The target is an HMA domain-containing protein from Bacteroidota, and the sequence shown may be only one domain of it: MKRLLIFSGIILSSIGAFAQSNDIATIKDTVDGNCEMCKKRIEEAAFIKGVKRAEWNVDTHVLTVIYRPSKTDETSILQHVAKAGHSSPKVMATEADYKKLPECCQYKTNSCSH
The binder is a 75-residue minibinder, and the starting design is: SEEIMREFREFMNEVLADIIRRRIERRKRELGAEELSEEDLREVYEDIFYENQDIIFKEMERRGIPREAVYEIFQ

HMA domains are best known as small folds that bind metal ions. The site used here combines a helix, a loop and a strand. The helix supplies K40, E43, E44 and A45, the loop F47, I48 and K49, and the strand K52, R53 and A54, with R68 and K71 in loops nearby. It is a mixed surface: F47 and I48 offer greasy area, several lysines and arginines carry positive charge, and E43 and E44 carry negative charge. The binder meets it mainly with its third and fourth helices and the short tail that follows them.

Each step below makes one or more swaps in the working design, the best-ranked version so far. Structures and rankings alike are computed, and no experiment has yet checked any of them.

Step 1 is F49R. F49 sits on the binder's helix 3, where its aromatic ring packs against the target's F47. The variant ranks worse, so F49 stays. The model doesn't place R49 reliably enough to describe its contacts. A likely reason is that a charged side chain is a poor replacement for a greasy one beside a phenylalanine.

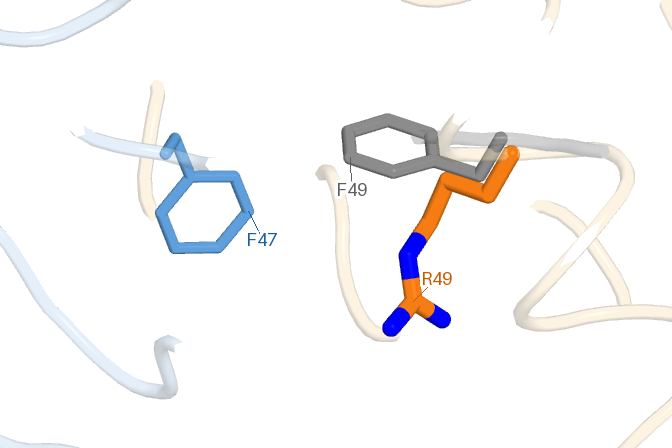
F49R beside the target's F47, with the variant laid onto the earlier design's pose; the old side chain is gray, the new one orange and the target's residues blue. Each close-up shows one of several predicted models, with close polar atoms joined by dashes; the description keeps to bonds found in a majority of the models.

Step 2 moves to helix 4 with Y71L. Y71 packs on the target's F47 and R53, and its side chain hydrogen-bonds to the backbone of A54. With leucine there, predicted affinity decreases, and the working design is unchanged. No dependable position emerges for L71, but leucine has neither an aromatic ring nor a hydroxyl, so it probably can't replace both kinds of contact.

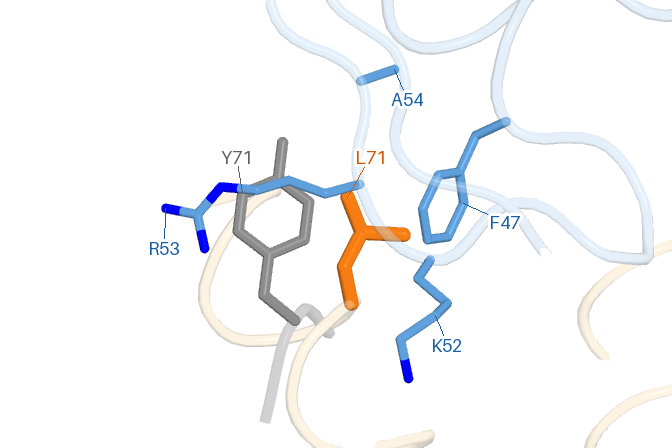
Y71L near the target's F47, K52, R53 and A54, with the variant laid onto the earlier design's pose.

Step 3 is Y50E, back on helix 3. Y50 lies across the target's F47, I48 and K49, and its side chain hydrogen-bonds to the backbone of V51. The swap is predicted to weaken binding, and Y50 is kept. The new side chain's placement is uncertain. Glutamate might have been expected to suit K49, but it brings no aromatic surface to F47 and I48, which may be the larger loss.

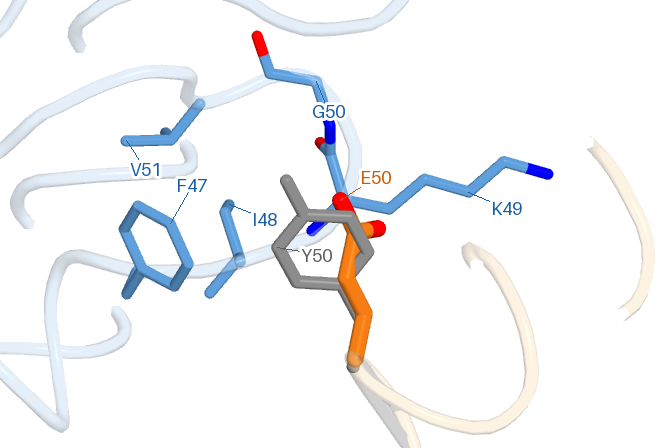
Y50E near the target's F47, I48, K49, G50 and V51, with the variant laid onto the earlier design's pose.

Step 4, I19V, falls on helix 2, where I19 has no steady contact with the target. The predicted effect is close to nil, and I19 stays. V19 makes no steady contact either. Elsewhere in the model, the binder's R67 loses its salt bridge with the target's E44. Trading one greasy side chain for a slightly smaller one, away from the interface, would be expected to matter little.

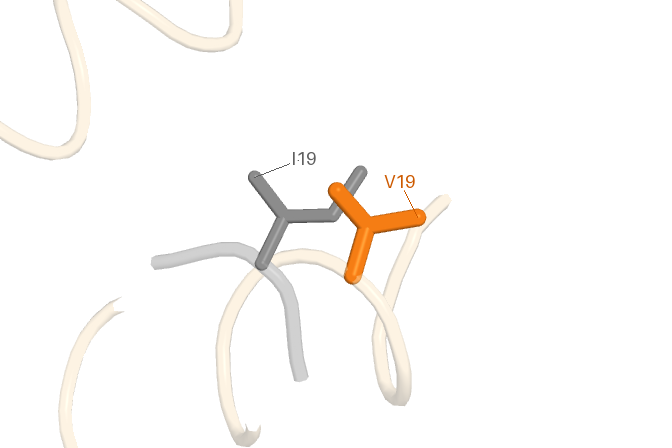
I19V on the binder's helix 2, with no target residue close enough to be drawn.

Step 5 returns to position 50 with Y50F, which removes only the hydroxyl from the tyrosine that packs on F47, I48 and K49 and bonds to the backbone of V51. This variant ranks better and becomes the working design. F50 keeps the packing on all three target residues and gives up the hydrogen bond. The contacts alone don't explain a gain. One possibility is that a purely greasy ring suits this spot better than one with a polar group to satisfy.

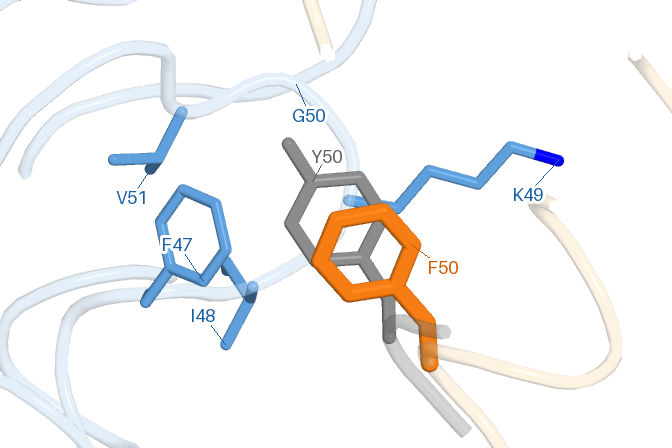
Y50F near the target's F47, I48, K49, G50 and V51.

Step 6 makes three swaps together: F57M, Y71W and Q75S. In the working design, F57 on helix 3 packs on the target's E44 and F47. Y71 packs on F47 and R53 and bonds to the backbone of A54, while Q75, in the tail, forms a hydrogen bond to R68 through its own backbone. Computed binding goes down, and all three swaps are dropped. None of the new side chains is placed with confidence. Two aromatic contacts are altered at once, so the loss can't be assigned to any one position.

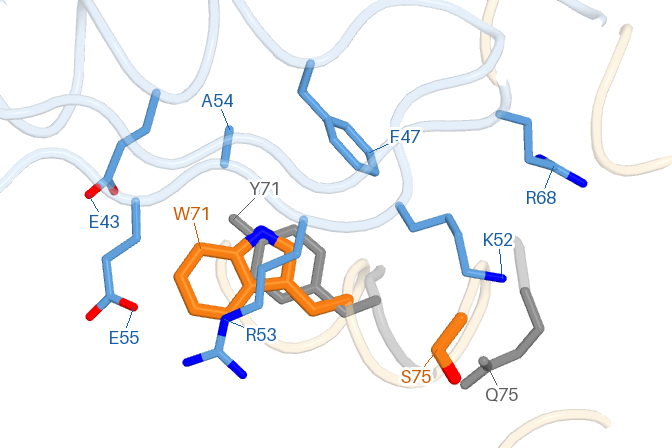
Y71W and Q75S near the target's E43, F47, K52, R53, A54, E55 and R68.

Step 7 is another triple: E46A, D47S and R67K. On helix 3, E46 packs on the target's K49 and forms a salt bridge with K71, and its neighbor D47 forms one with K49. On helix 4, R67 packs on K40 and E44 and pairs with E43. The set ranks far worse, and the working design stands. The three new side chains have no trustworthy placement. E46A and D47S both remove negative charge facing target lysines, a plausible contributor, though the share of each swap is unknown.

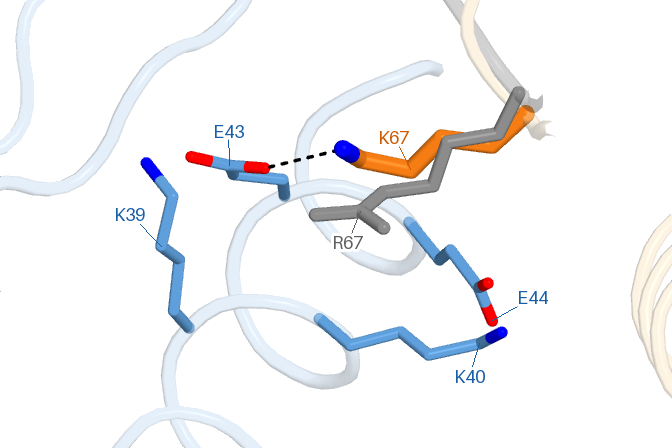
R67K near the target's K39, K40, E43 and E44.

Step 8 tries V70M on helix 4, where V70 packs on the target's F47. The predicted effect is negative, and V70 remains. M70 can't be located with confidence. Methionine is greasy too, so loss of greasy character isn't the explanation; its longer, more flexible chain may settle less well here, but the contacts don't settle the matter.

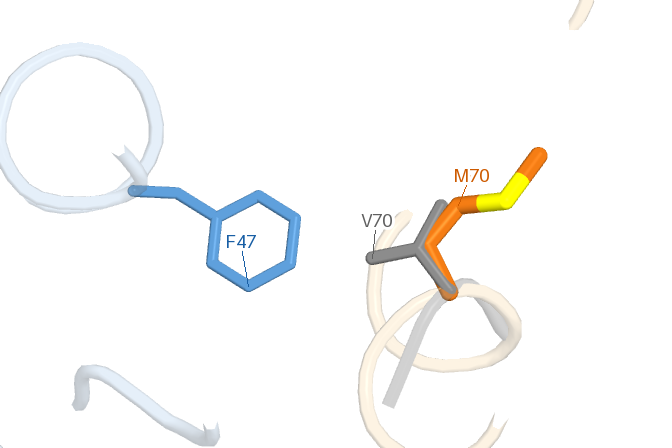
V70M beside the target's F47, with the variant laid onto the earlier design's pose.

Step 9 is E61K, which reverses a charge near the end of helix 3. E61 forms a salt bridge with the target's K40. The lysine variant is predicted to bind less well, and E61 is retained. Its new contacts are unclear, but the chemistry is simple: two positive side chains in the same neighborhood would be expected to repel.

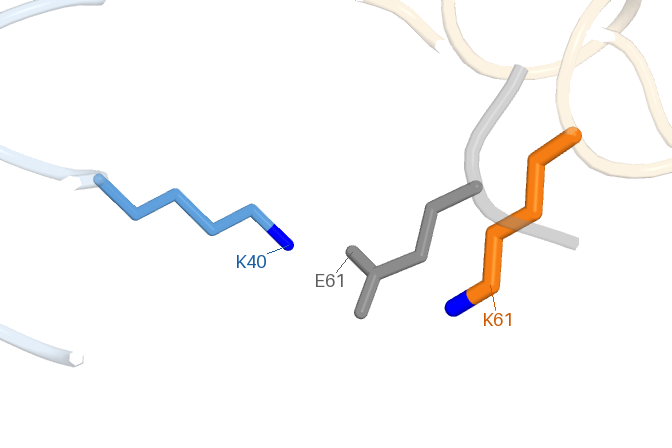
E61K beside the target's K40.

Step 10 is D47Q, a single swap at the residue whose salt bridge reaches the target's K49. It ranks worse, so D47 is kept. Q47 makes no steady contact with the target. Glutamine is polar but uncharged, so the attraction to K49 is probably what goes missing.

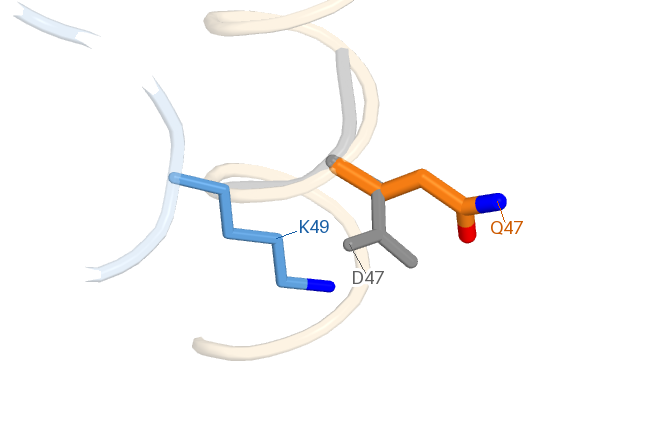
D47Q beside the target's K49.

Step 11 combines D47L, F50H and Q75N. D47 still pairs with K49, F50 still packs on F47, I48 and K49, and Q75 still bonds to R68 through its backbone. Computed binding drops sharply, and none of the three is adopted. No new contact can be read reliably. Leucine can't form a salt bridge and histidine is more polar than phenylalanine, so either could contribute, but the step doesn't separate them.

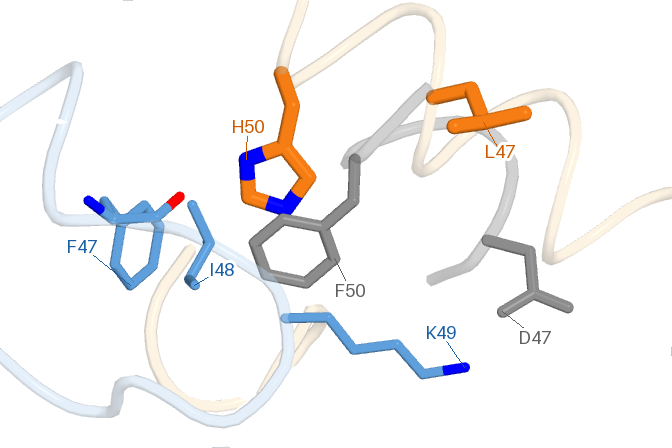
D47L and F50H near the target's F47, I48 and K49.

Step 12 isolates position 57 with F57V. F57 packs on the target's E44 and F47. The swap is predicted to weaken binding by a wide margin, and F57 stays. The model gives no firm position for V57. Valine is much smaller and has no ring, so it probably leaves part of that surface uncovered.

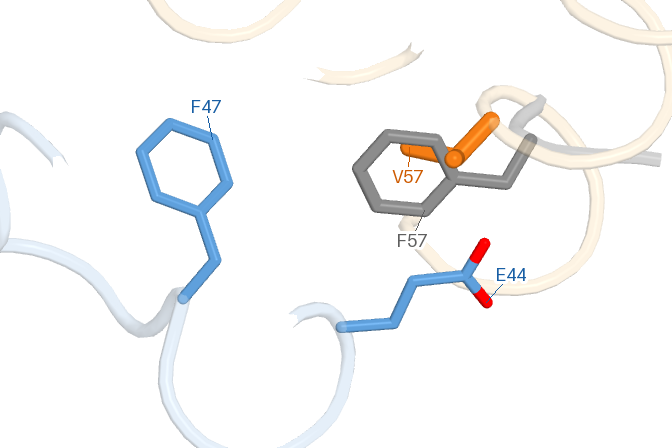
F57V near the target's E44 and F47, with the variant laid onto the earlier design's pose.

Step 13 isolates position 75 with Q75R. The existing contact, a hydrogen bond from Q75's backbone to the target's R68, doesn't depend directly on the side chain. Even so, the variant ranks far worse, and Q75 is kept. R75 has no well-defined placement. A new positive charge close to R68 is a reasonable suspect.

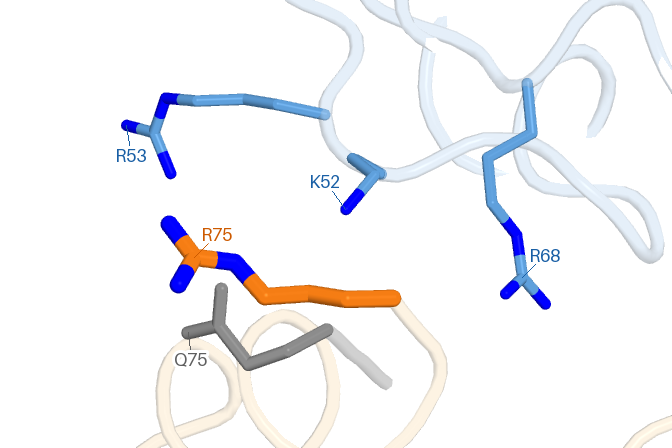
Q75R near the target's K52, R53 and R68.

Step 14 brings together E46R, D47E and F50L. E46 packs on K49 and pairs with K71, D47 pairs with K49, and F50 covers F47, I48 and K49. Predicted affinity decreases by a large amount, and the working design is unchanged. All three new side chains are poorly resolved. E46R puts positive charge where the target is already positive, and F50L removes a ring; either may matter, and the result can't be divided between them. Nor does it give D47E a test of its own.

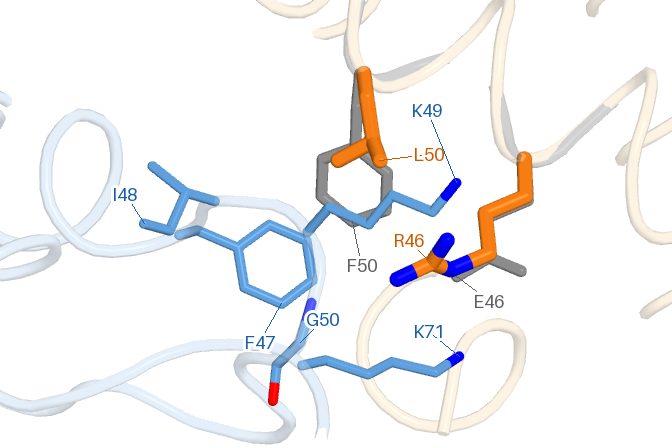
E46R and F50L near the target's F47, I48, K49, G50 and K71, with the variant laid onto the earlier design's pose.

Step 15 is Q53K, in the middle of helix 3. Q53's side chain hydrogen-bonds to the backbone of the target's F47. Here the predicted effect is strongly positive, and K53 enters the working design. The lysine side chain bonds to the backbone of both E44 and F47. Its greater length may be what lets it serve two positions instead of one.

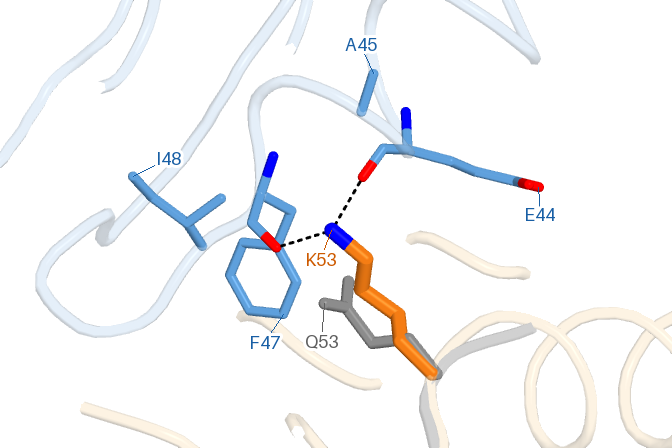
Q53K near the target's E44, A45, F47 and I48, with the old binder laid onto the new pose.

Step 16 groups E3D, R67F and V70L. E3, on helix 1, has no steady target contact. R67 packs on K40 and E44 and pairs with E43, and V70 packs on F47. The triple ranks better, and all three swaps are carried forward. D3 still touches nothing steadily. F67 packs on E43, E44 and F47, giving up the salt bridge, while L70 keeps its place against F47. More greasy surface around F47 may account for the gain, but the swaps weren't tried separately.

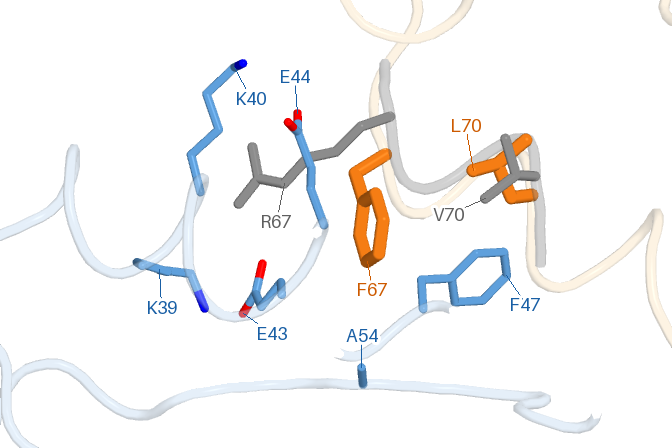
R67F and V70L near the target's K39, K40, E43, E44, F47 and A54.

Step 17 is E61A, at the position that packs on K40 and forms a salt bridge with it. The variant ranks about level with the working design, so E61 stays. A61 has only a marginal contact with K40, and the binder's pose shifts. The salt bridge may therefore add little overall, although the shift makes the comparison less direct.

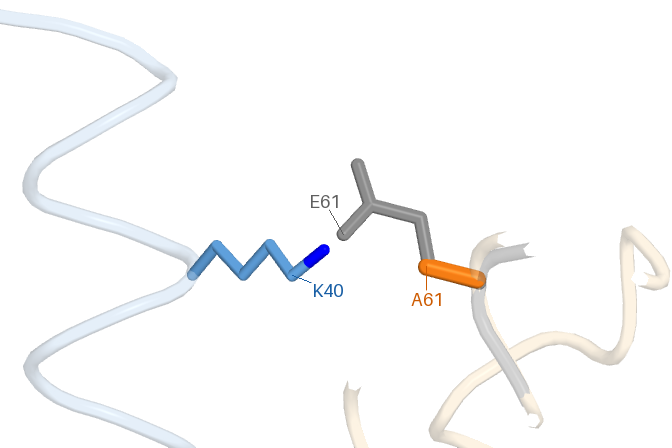
E61A beside the target's K40, with the old binder laid onto the new pose.

The best design overall is the one from step 16, which carries E3D, Y50F, Q53K, R67F and V70L and ranks far better than the start: SEDIMREFREFMNEVLADIIRRRIERRKRELGAEELSEEDLREVYEDIFFENKDIIFKEMERRGIPFEALYEIFQ

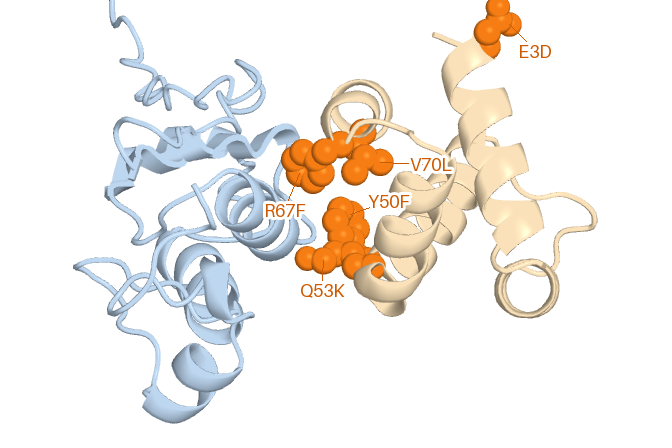
The whole final complex, with the target pale blue, the binder pale orange and the side chains that differ from the start shown as orange spheres.

What the predictions favor is a greasy, largely aromatic cluster around the target's F47. Positions 49, 50, 57 and 71 carry much of it. Phenylalanine is preferred to arginine at 49, to tyrosine or glutamate at 50, and to valine at 57, while tyrosine is preferred to leucine at 71. Leucine and histidine at 50, methionine at 57 and tryptophan at 71 appeared only in losing groups, so the case against them is weaker. Phenylalanine at 67 and leucine at 70 came in together with a gain, and methionine at 70 did worse than valine.

Around that cluster, charge should complement the target. Aspartate at 47 suits K49, and uncharged glutamine there is disfavored. Glutamate at 46 faces K49 and K71, though it was changed only alongside other residues. At 61, lysine is best avoided near K40, while alanine costs little. At 53, a long side chain that can hydrogen-bond to the target's backbone is favored, and lysine clearly outranks glutamine. At 75, arginine is a poor choice close to R68. Away from the site, the one isolated swap, at 19, made almost no difference.